A phenylalanine in a loop, just past a helix rich in charged side chains, was the most distinctive residue of the site addressed on the target, an HTH cro/C1-type domain-containing protein from Actinomycetota. All structures and effects on binding described here came from computational prediction rather than laboratory measurement.

Target sequence: MLTDVKIDGVKVRTAREENFFSQRELADKAGINHNTVWRIEGGDSIEVHPRTIRKLAEALSVDPASLTPGQ

Starting antibody Fv: VH: QVQLVQSGAEVKKPGSSVKVSCKASGGTYSTNVIGWVRQAPGQGLEWVGSVNINNGLTNYARKFQGRVTITADKSSNIAYMELTSLRFEDTAVYYCARDPPPEEIYRPSESPYNMGVWGQGTTVTVSS VL: QSALTQPPSASGSPGQSVTISCTGTYNDIGRYSYFSWYQQHAGKVPKLMIFETSKRPSGVPDRFSGSKSGNTASLTVSGLQAEDEADYYCSSLDDDTISLVFGGGTKLTVL

Folding the sequences together gives this model.
């Protein structure tokens, strides 16, 4: 059973803006709710299901680890 | 020391095209984005567009959509901006610009597009 | 035409403080979240003075400060000096288009 993992909202925002996506465009491409992106980037959601990080990483063309705190 | 060195001045006729280069050298970069800004004589700064040098994605200001092509060669660290169907009002200094190195700003940056490193500018004159 | 409106000029005497405003023309909350300020002396390339609304890059003196209230960003130059005479541009990344927008510029004169 998978447990939630930490996500770094600043790293998500930076990767999103470097790929020229609005929050809505990222959410649409990742197949997740727009409010989820908004909460992650605003720091309201600091832990998410591993599937959410994978979807964001695929949409942003980055490694999932690059969206987590730390390294 | 991160530097952006641009190609030399150009004099072009209306209806022609110009391609300006911007070579990044030295240092570590904080983002993958290279932006292009122009300034007509006596006027303010105007965003043209950008490229992500790592993946080649581009984003153009609406005013230039259809006339501008921005590219990057990741292996040489050179970005290019090509503007076609030149008009007299395209006379301007064209700058490339980039976020400053991480040691010069707060890390991690909360917002990219803080243009802390600028090329010297390339003067493009459209004259008949 | 600019979505960011600045006064065209500002002035002050040496030692005084001057504040330059930058107001977004859209009333949408959050469209312009972070502001940057650039200084440009005549014939020179722009220099980043403030980023992320209120932060200074290394080497920028603390007499330059930035703030934001609602849809308006402000650059304050305290202890005004002759070399502060320049053009000042605000800028923000448009959260919808992911494109930089510049204000029209403010010519600061030191009297």
């Amino acid at each position: 059973m998978l447990t939630d993992v930490k996500i770094d909202g600043v790293k998500v925002r930076t990767a999103r803006e470097e790929n020229f996506f609005s929050q809505r465009e990222l959410a649409d491409k990742a197949g997740i709710n727009h409010n989820t992106v908004w909460r992650i980037e605003g720091g309201d959601s600091i832990e998410v299901h591993p599937r959410t990080i994978r979807k964001l990483a695929e949409a942003l063309s980055v490694d999932p680890a690059s969206l987590t705190p730390g390294q | 020391q991160v530097q952006l060195v641009q190609s030399g001045a150009e004099v072009k006729k209306p209806g022609s095209s110009v391609k300006v280069s911007c070579k990044a050298s030295g240092g570590t970069y904080s983002t993958n984005v290279i932006g292009w800004v122009r300034q007509a004589p006596g006027q303010g700064l105007e965003w043209v567009g950008s490229v992500n040098i790592n993946n080649g994605l581009t984003n153009y200001a609406r005013k230039f959509q259809g006339r501008v092509t921005i590219t990057a060669d990741k292996s040489s660290n050179i970005a290019y901006m090509e503007l076609t169907s030149l008009r007299f009002e395209d006379t301007a200094v064209y700058y490339c610009a980039r976020d400053p190195p991480p040691e010069e700003i707060y890390r991690p940056s909360e917002s990219p597009y803080n243009m802390g490193v600028w090329g010297q500018g390339t003067t493009v004159t459209v004259s008949s | 035409q600019s979505a960011l409106t600045q006064p065209p000029s500002a002035s002050g005497s040496p030692g005084q403080s001057v504040t330059i405003s930058c107001t977004g023309t859209y009333n949408d909350i959050g469209r312009y979240s972070y502001f940057s300020w650039y200084q440009q002396h005549a014939g020179k390339v722009p220099k980043l003075m403030i980023f992320e609304t209120s932060k200074r890059p290394s080497g920028v003196p603390d007499r330059f400060s930035g703030s934001k209230s609602g849809n308006t960003a402000s650059l304050t130059v305290s202890g005004l000096q002759a070399e502060d005479e320049a053009d000042y541009y605000c800028s923000s990344l448009d959260d919808d288009t992911i494109s930089l927008v510049f204000g029209g510029g403010t010519k600061l004169t030191v009297l």

Residues were numbered sequentially along each chain, not by an antibody convention. In the starting model, target Phe20 was surrounded by heavy Val33, Ser50, Asn52, Leu57, Asn59 and Tyr113 and by light Ile98. Each trial modified the best design so far, termed the working design, and was compared with it.

## Trial 1

When heavy Ser109→Leu and light Leu93→His were introduced, predicted binding was greatly weakened. Ser109 in CDR-H3 had grazed target Val10 and Thr14, while Leu93 in CDR-L3 had rested against target Glu17. The variant could not be placed reliably on the target, and the loss could not be assigned to either substitution.

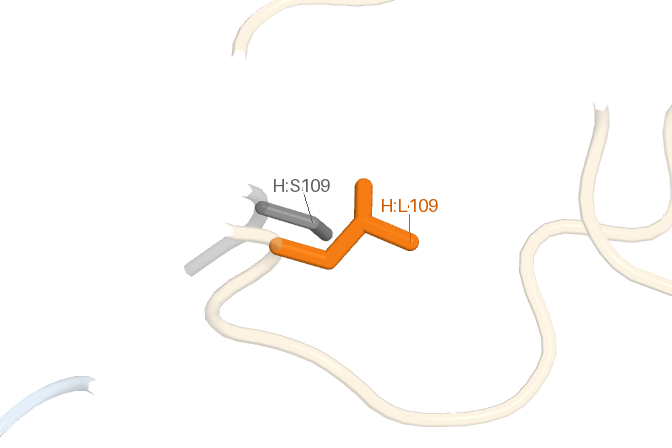
Heavy Ser109→Leu overlaid on the earlier pose, with the old side chain gray and the new one orange; target residues, blue in close-ups, were too distant to draw. In every panel, a dashed line is a polar contact in that particular model; a bond that most other predictions lack is treated as absent in the text.

## Trial 2

In terms of predicted binding, light Ser33→Glu was a step backward. This CDR-L1 serine had made no consistent contact with the target, and the variant had no dependable pose, so the contacts left the decline unexplained.

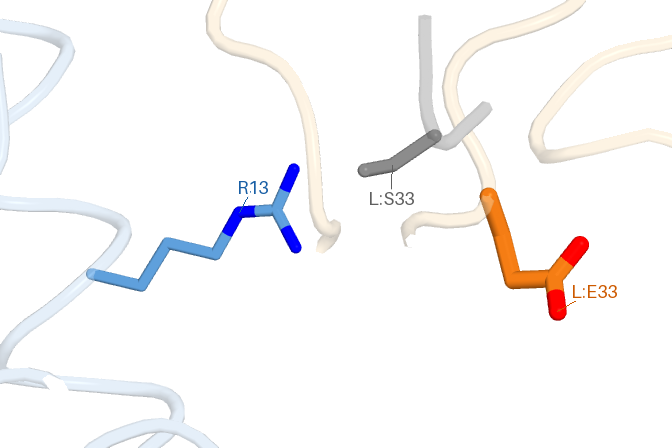
Light Ser33→Glu overlaid on the earlier pose, with target Arg13.

## Trial 3

The pair heavy Tyr113→Glu and light Ile98→Tyr was predicted to be affinity-reducing. Tyr113 in CDR-H3 had touched target Phe20, and Ile98 in CDR-L3 had lain across target Glu17, Phe20, Phe21 and Ser22. The new complex was uncertain. A charge beside Phe20 or a bulky ring in place of isoleucine could each have disturbed the packing.

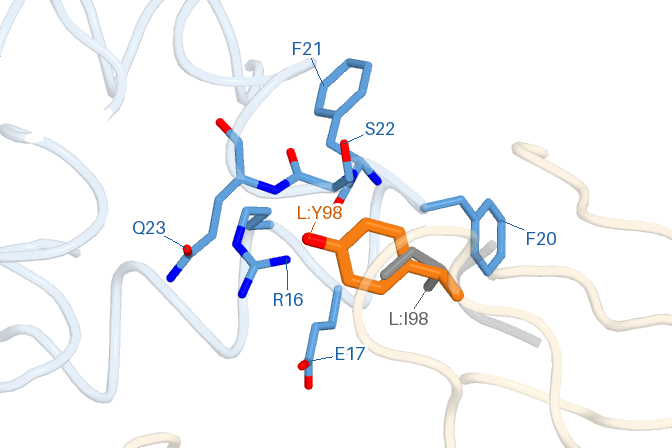
Light Ile98→Tyr overlaid on the earlier pose, near target Glu17, Phe20, Phe21 and Ser22.

## Trial 4

When heavy Pro112→Tyr and light Ile98→Thr were introduced, computed binding fell sharply. Pro112 in CDR-H3 had leaned on target Glu17, which light Ile98 also touched, and no reliable pose remained. Removing proline may have loosened the loop, or the smaller, polar threonine may have covered target Phe20 and Phe21 poorly.

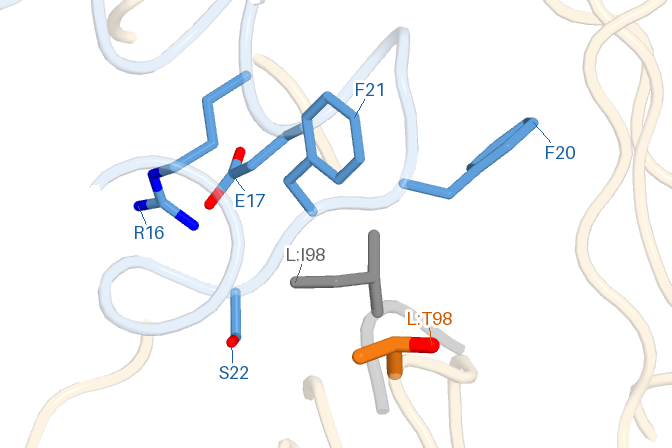
Light Ile98→Thr overlaid on the earlier pose, near target Glu17, Phe20 and Phe21.

## Trial 5

In terms of modelled binding, heavy Asn59→Ile with light Asp95→Glu was an improvement. In CDR-H2, Ile59 kept the contact with target Phe20 while offering the ring a nonpolar surface. In CDR-L3, Glu95 remained near the like-charged target Glu17 but, being a methylene longer than aspartate, also reached target Arg16 in a salt bridge. Heavy Tyr113 lost contact with Phe20. Either substitution could have supplied the gain, and both entered the working design.

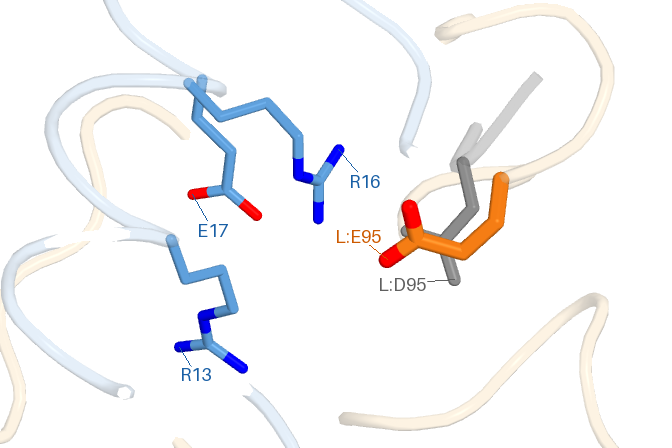
Light Asp95→Glu with target Arg13, Arg16 and Glu17.

## Trial 6

Light Gly30→Met was computed to be affinity-reducing. The CDR-L1 glycine had lacked a steady partner, whereas methionine reached target Trp38, and heavy Tyr113 again met target Phe20. These added contacts did not explain the loss; the loop may have needed the backbone freedom of glycine.

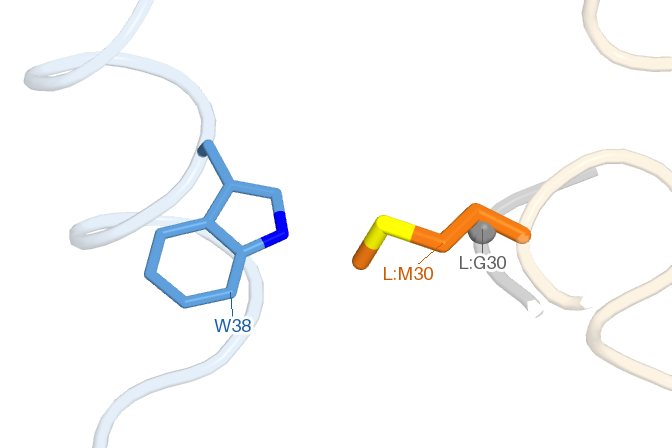
Light Gly30→Met with target Trp38.

## Trial 7

When heavy Tyr113→Phe was introduced, predicted binding improved. Tyrosine in the working design had lain against target Glu17, whereas phenylalanine engaged both Glu17 and Phe20, and heavy Pro112 gained contact with target Glu18. Removing the hydroxyl probably let the ring settle better beside Phe20. The substitution was carried forward.

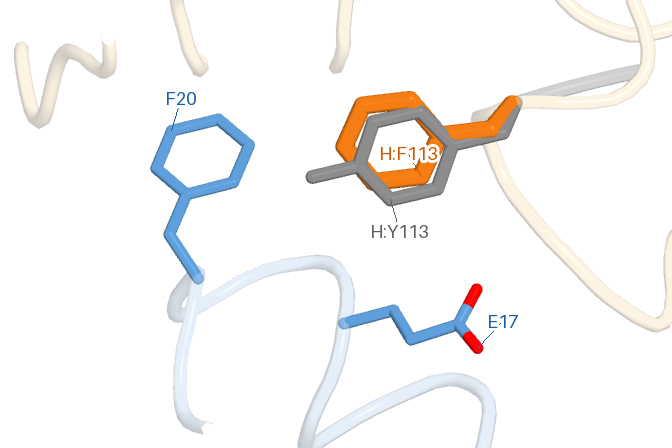
Heavy Tyr113→Phe with target Glu17 and Phe20.

## Trial 8

For computed binding, heavy Phe113→Leu was a large step backward. Leucine lost target Phe20 and only brushed Glu17, while heavy Glu110 ceased to pack against target Val10. Hydrophobicity alone thus seemed insufficient at this position, which apparently needed the reach and flat face of an aromatic ring.

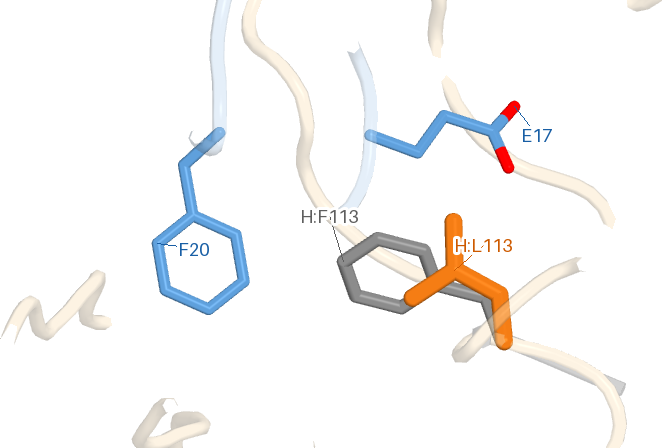
Heavy Phe113→Leu with target Glu17 and Phe20.

## Trial 9

Heavy Glu110→Asp was predicted to be essentially affinity-neutral. The shorter CDR-H3 residue gave up contact with target Val10 but preserved the backbone hydrogen bond to target Thr14. This suggested that glutamate had gained little from lying against valine. The working design kept Glu110.

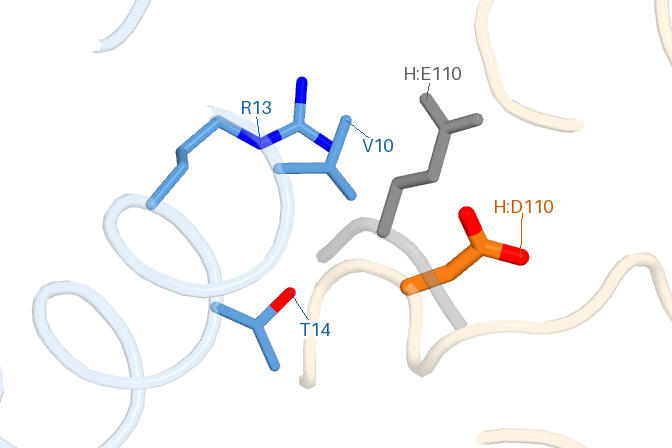
Heavy Glu110→Asp with target Val10, Arg13 and Thr14.

## Trial 10

When the reversion heavy Ile59→Asn was introduced with light Ile98→Met, modelled binding was greatly weakened. Asn59 still touched target Phe20. Met98 kept target Phe20 and Phe21 but exchanged Ser22 for Glu17, and the binder shifted on the target. A more polar neighbor for Phe20, or a flexible side chain replacing a branched one, may have loosened the fit, but the two effects were not separated.

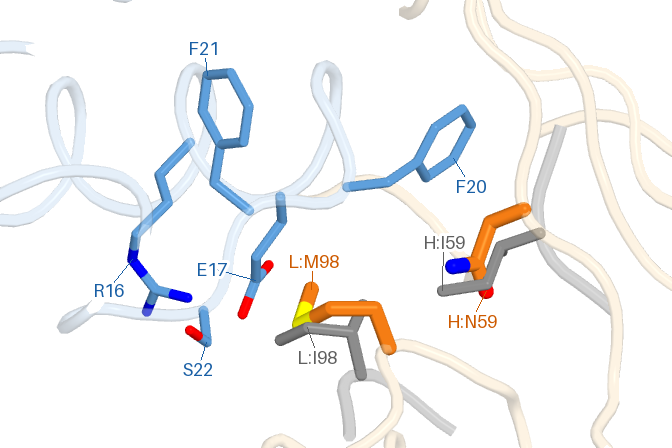
Light Ile98→Met and heavy Ile59→Asn near target Glu17, Phe20, Phe21 and Ser22.

## Trial 11

In terms of predicted binding, light Tyr34→Trp was a setback. Tryptophan preserved the CDR-L1 contact with target Arg13 and added a hydrogen bond to target Glu17, while heavy Asn32 gained one to target Glu18. The contacts did not account for the decline, although the larger ring may have been harder to accommodate.

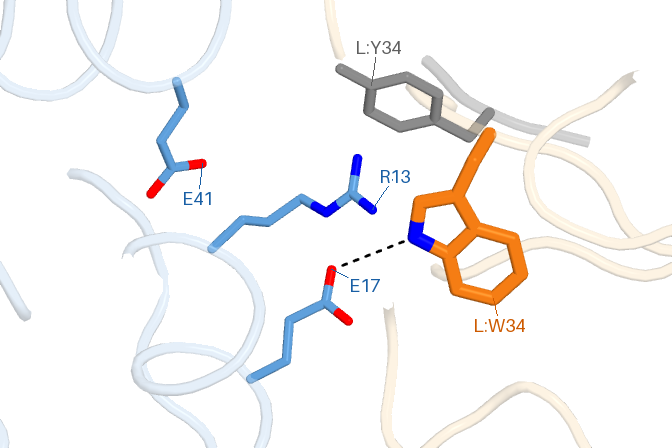
Light Tyr34→Trp with target Arg13, Glu17 and Glu41.

## Trial 12

Heavy Glu110→Tyr was computed to be affinity-enhancing. Like glutamate, tyrosine rested on target Val10 and made the backbone hydrogen bond to target Thr14, so no new partner explained the gain. An uncharged ring plausibly suited the nonpolar valine better than either acidic residue had. Tyr110 joined the working design.

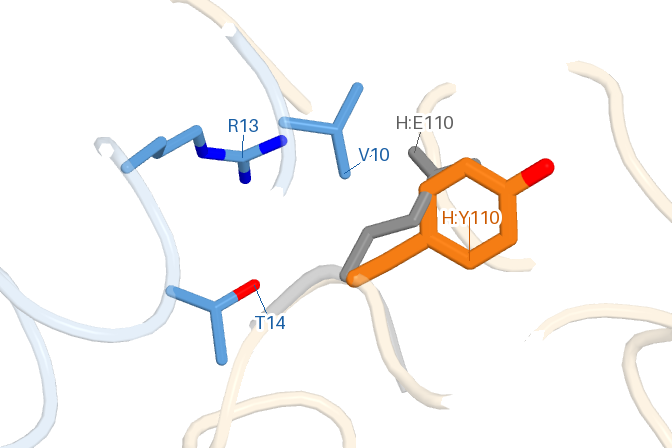
Heavy Glu110→Tyr with target Val10, Arg13 and Thr14.

## Trial 13

When heavy Asn52→Gln was introduced, predicted binding deteriorated severely. Asn52 in CDR-H2 had hydrogen-bonded to the backbone of target Glu18 while flanking Phe20, and the variant yielded no trustworthy pose. Because glutamine retained the amide, its extra length was the likely difficulty.

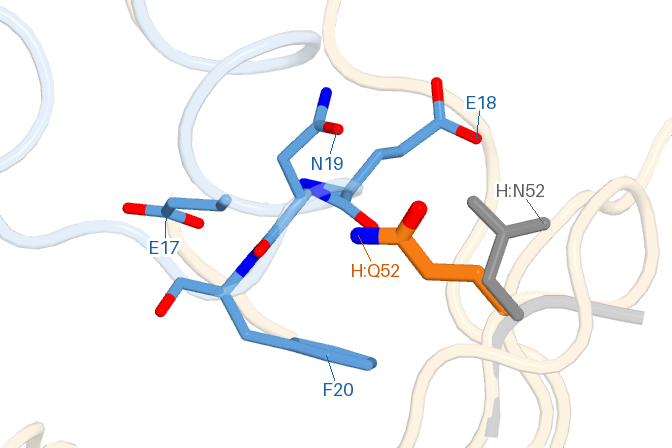
Heavy Asn52→Gln overlaid on the earlier pose, with target Glu17 through Phe20.

## Trial 14

For modelled binding, light Tyr34→Glu was a major step backward. Tyrosine had lain against target Arg13, whereas glutamate, despite its complementary charge, held no stable contact. Together with the tryptophan result, this suggested that Arg13 was best met here by an aromatic ring of moderate size.

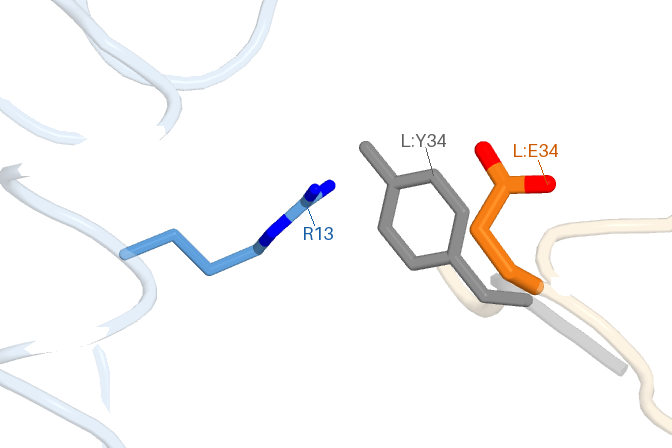
Light Tyr34→Glu with target Arg13.

## Trial 15

Heavy Ser50→Asp was predicted to be strongly affinity-reducing. The small CDR-H2 serine had sat against target Phe20, and with aspartate the binder's placement became uncertain. Burying a larger, charged group beside the phenyl ring was probably costly.

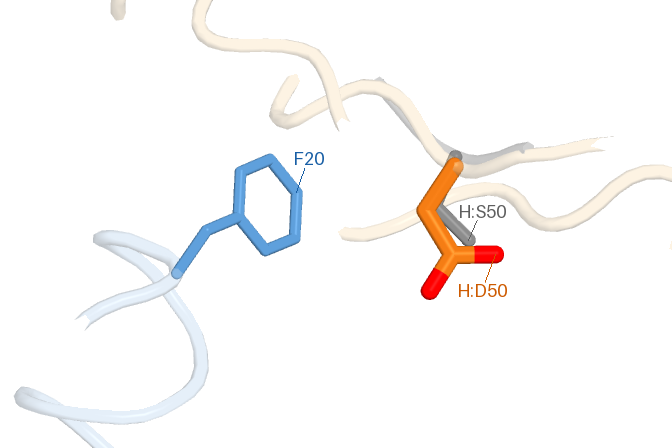
Heavy Ser50→Asp overlaid on the earlier pose, with target Phe20.

## Trial 16

When heavy Arg107→Phe and light Leu93→Trp were introduced, computed binding was much weaker. Arg107 in CDR-H3 had formed a salt bridge with target Asp8 and touched Val10, and Leu93 had met target Glu17. Neither replacement engaged the target consistently. Heavy Pro112 lost target Glu18, and light Ile98 lost target Phe20 and Phe21, although light Glu95 gained a hydrogen bond to the backbone of target Gln23. The missing salt bridge, crowding by tryptophan, or both may have been responsible.

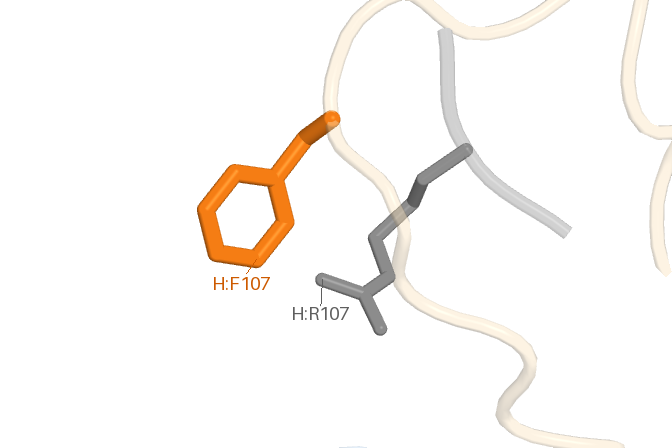
Heavy Arg107→Phe, with the earlier binder overlaid on the new pose and no target residue near enough to draw.

## Final design and site preferences

The best design was that of trial 12, carrying heavy Asn59→Ile, Glu110→Tyr and Tyr113→Phe and light Asp95→Glu. It was predicted to bind far better than the starting Fv, and its interface was modelled with confidence.

Final sequence: VH: QVQLVQSGAEVKKPGSSVKVSCKASGGTYSTNVIGWVRQAPGQGLEWVGSVNINNGLTIYARKFQGRVTITADKSSNIAYMELTSLRFEDTAVYYCARDPPPEEIYRPSYSPFNMGVWGQGTTVTVSS VL: QSALTQPPSASGSPGQSVTISCTGTYNDIGRYSYFSWYQQHAGKVPKLMIFETSKRPSGVPDRFSGSKSGNTASLTVSGLQAEDEADYYCSSLDEDTISLVFGGGTKLTVL

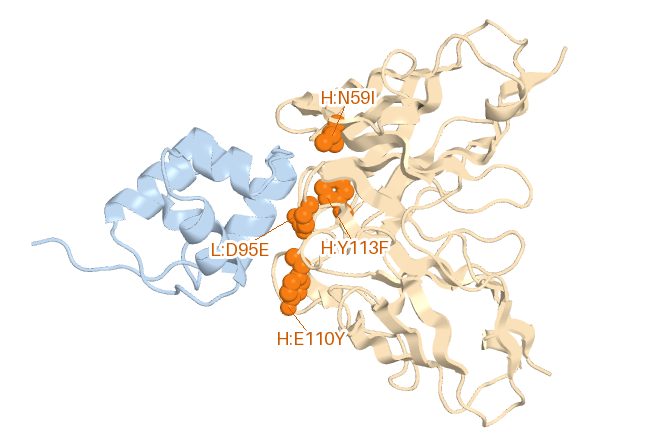
The final complex, with the target pale blue, the binder pale orange and side chains differing from the start as orange spheres.

The predictions favored a snug, uncharged enclosure for target Phe20: a small residue at heavy 50, asparagine at heavy 52 to bond with the target backbone, and phenylalanine at heavy 113. Isoleucine at heavy 59 and light 98 also appeared suitable, although these positions were changed only in paired substitutions.

Along the target helix, the models preferred tyrosine at heavy 110 against Val10 and at light 34 against Arg13, with heavy Pro112 and light Leu93 retained beside Glu17. Salt bridges joined heavy Arg107 to target Asp8, light Glu52 to target Arg13 and light Glu95 to target Arg16, but none was tested alone.

The predictions disfavored acidic side chains beside target Phe20, a longer amide at heavy 52, loss of the ring at heavy 113 or light 34, and added bulk at light 30 or 34, even when that bulk brought new contacts.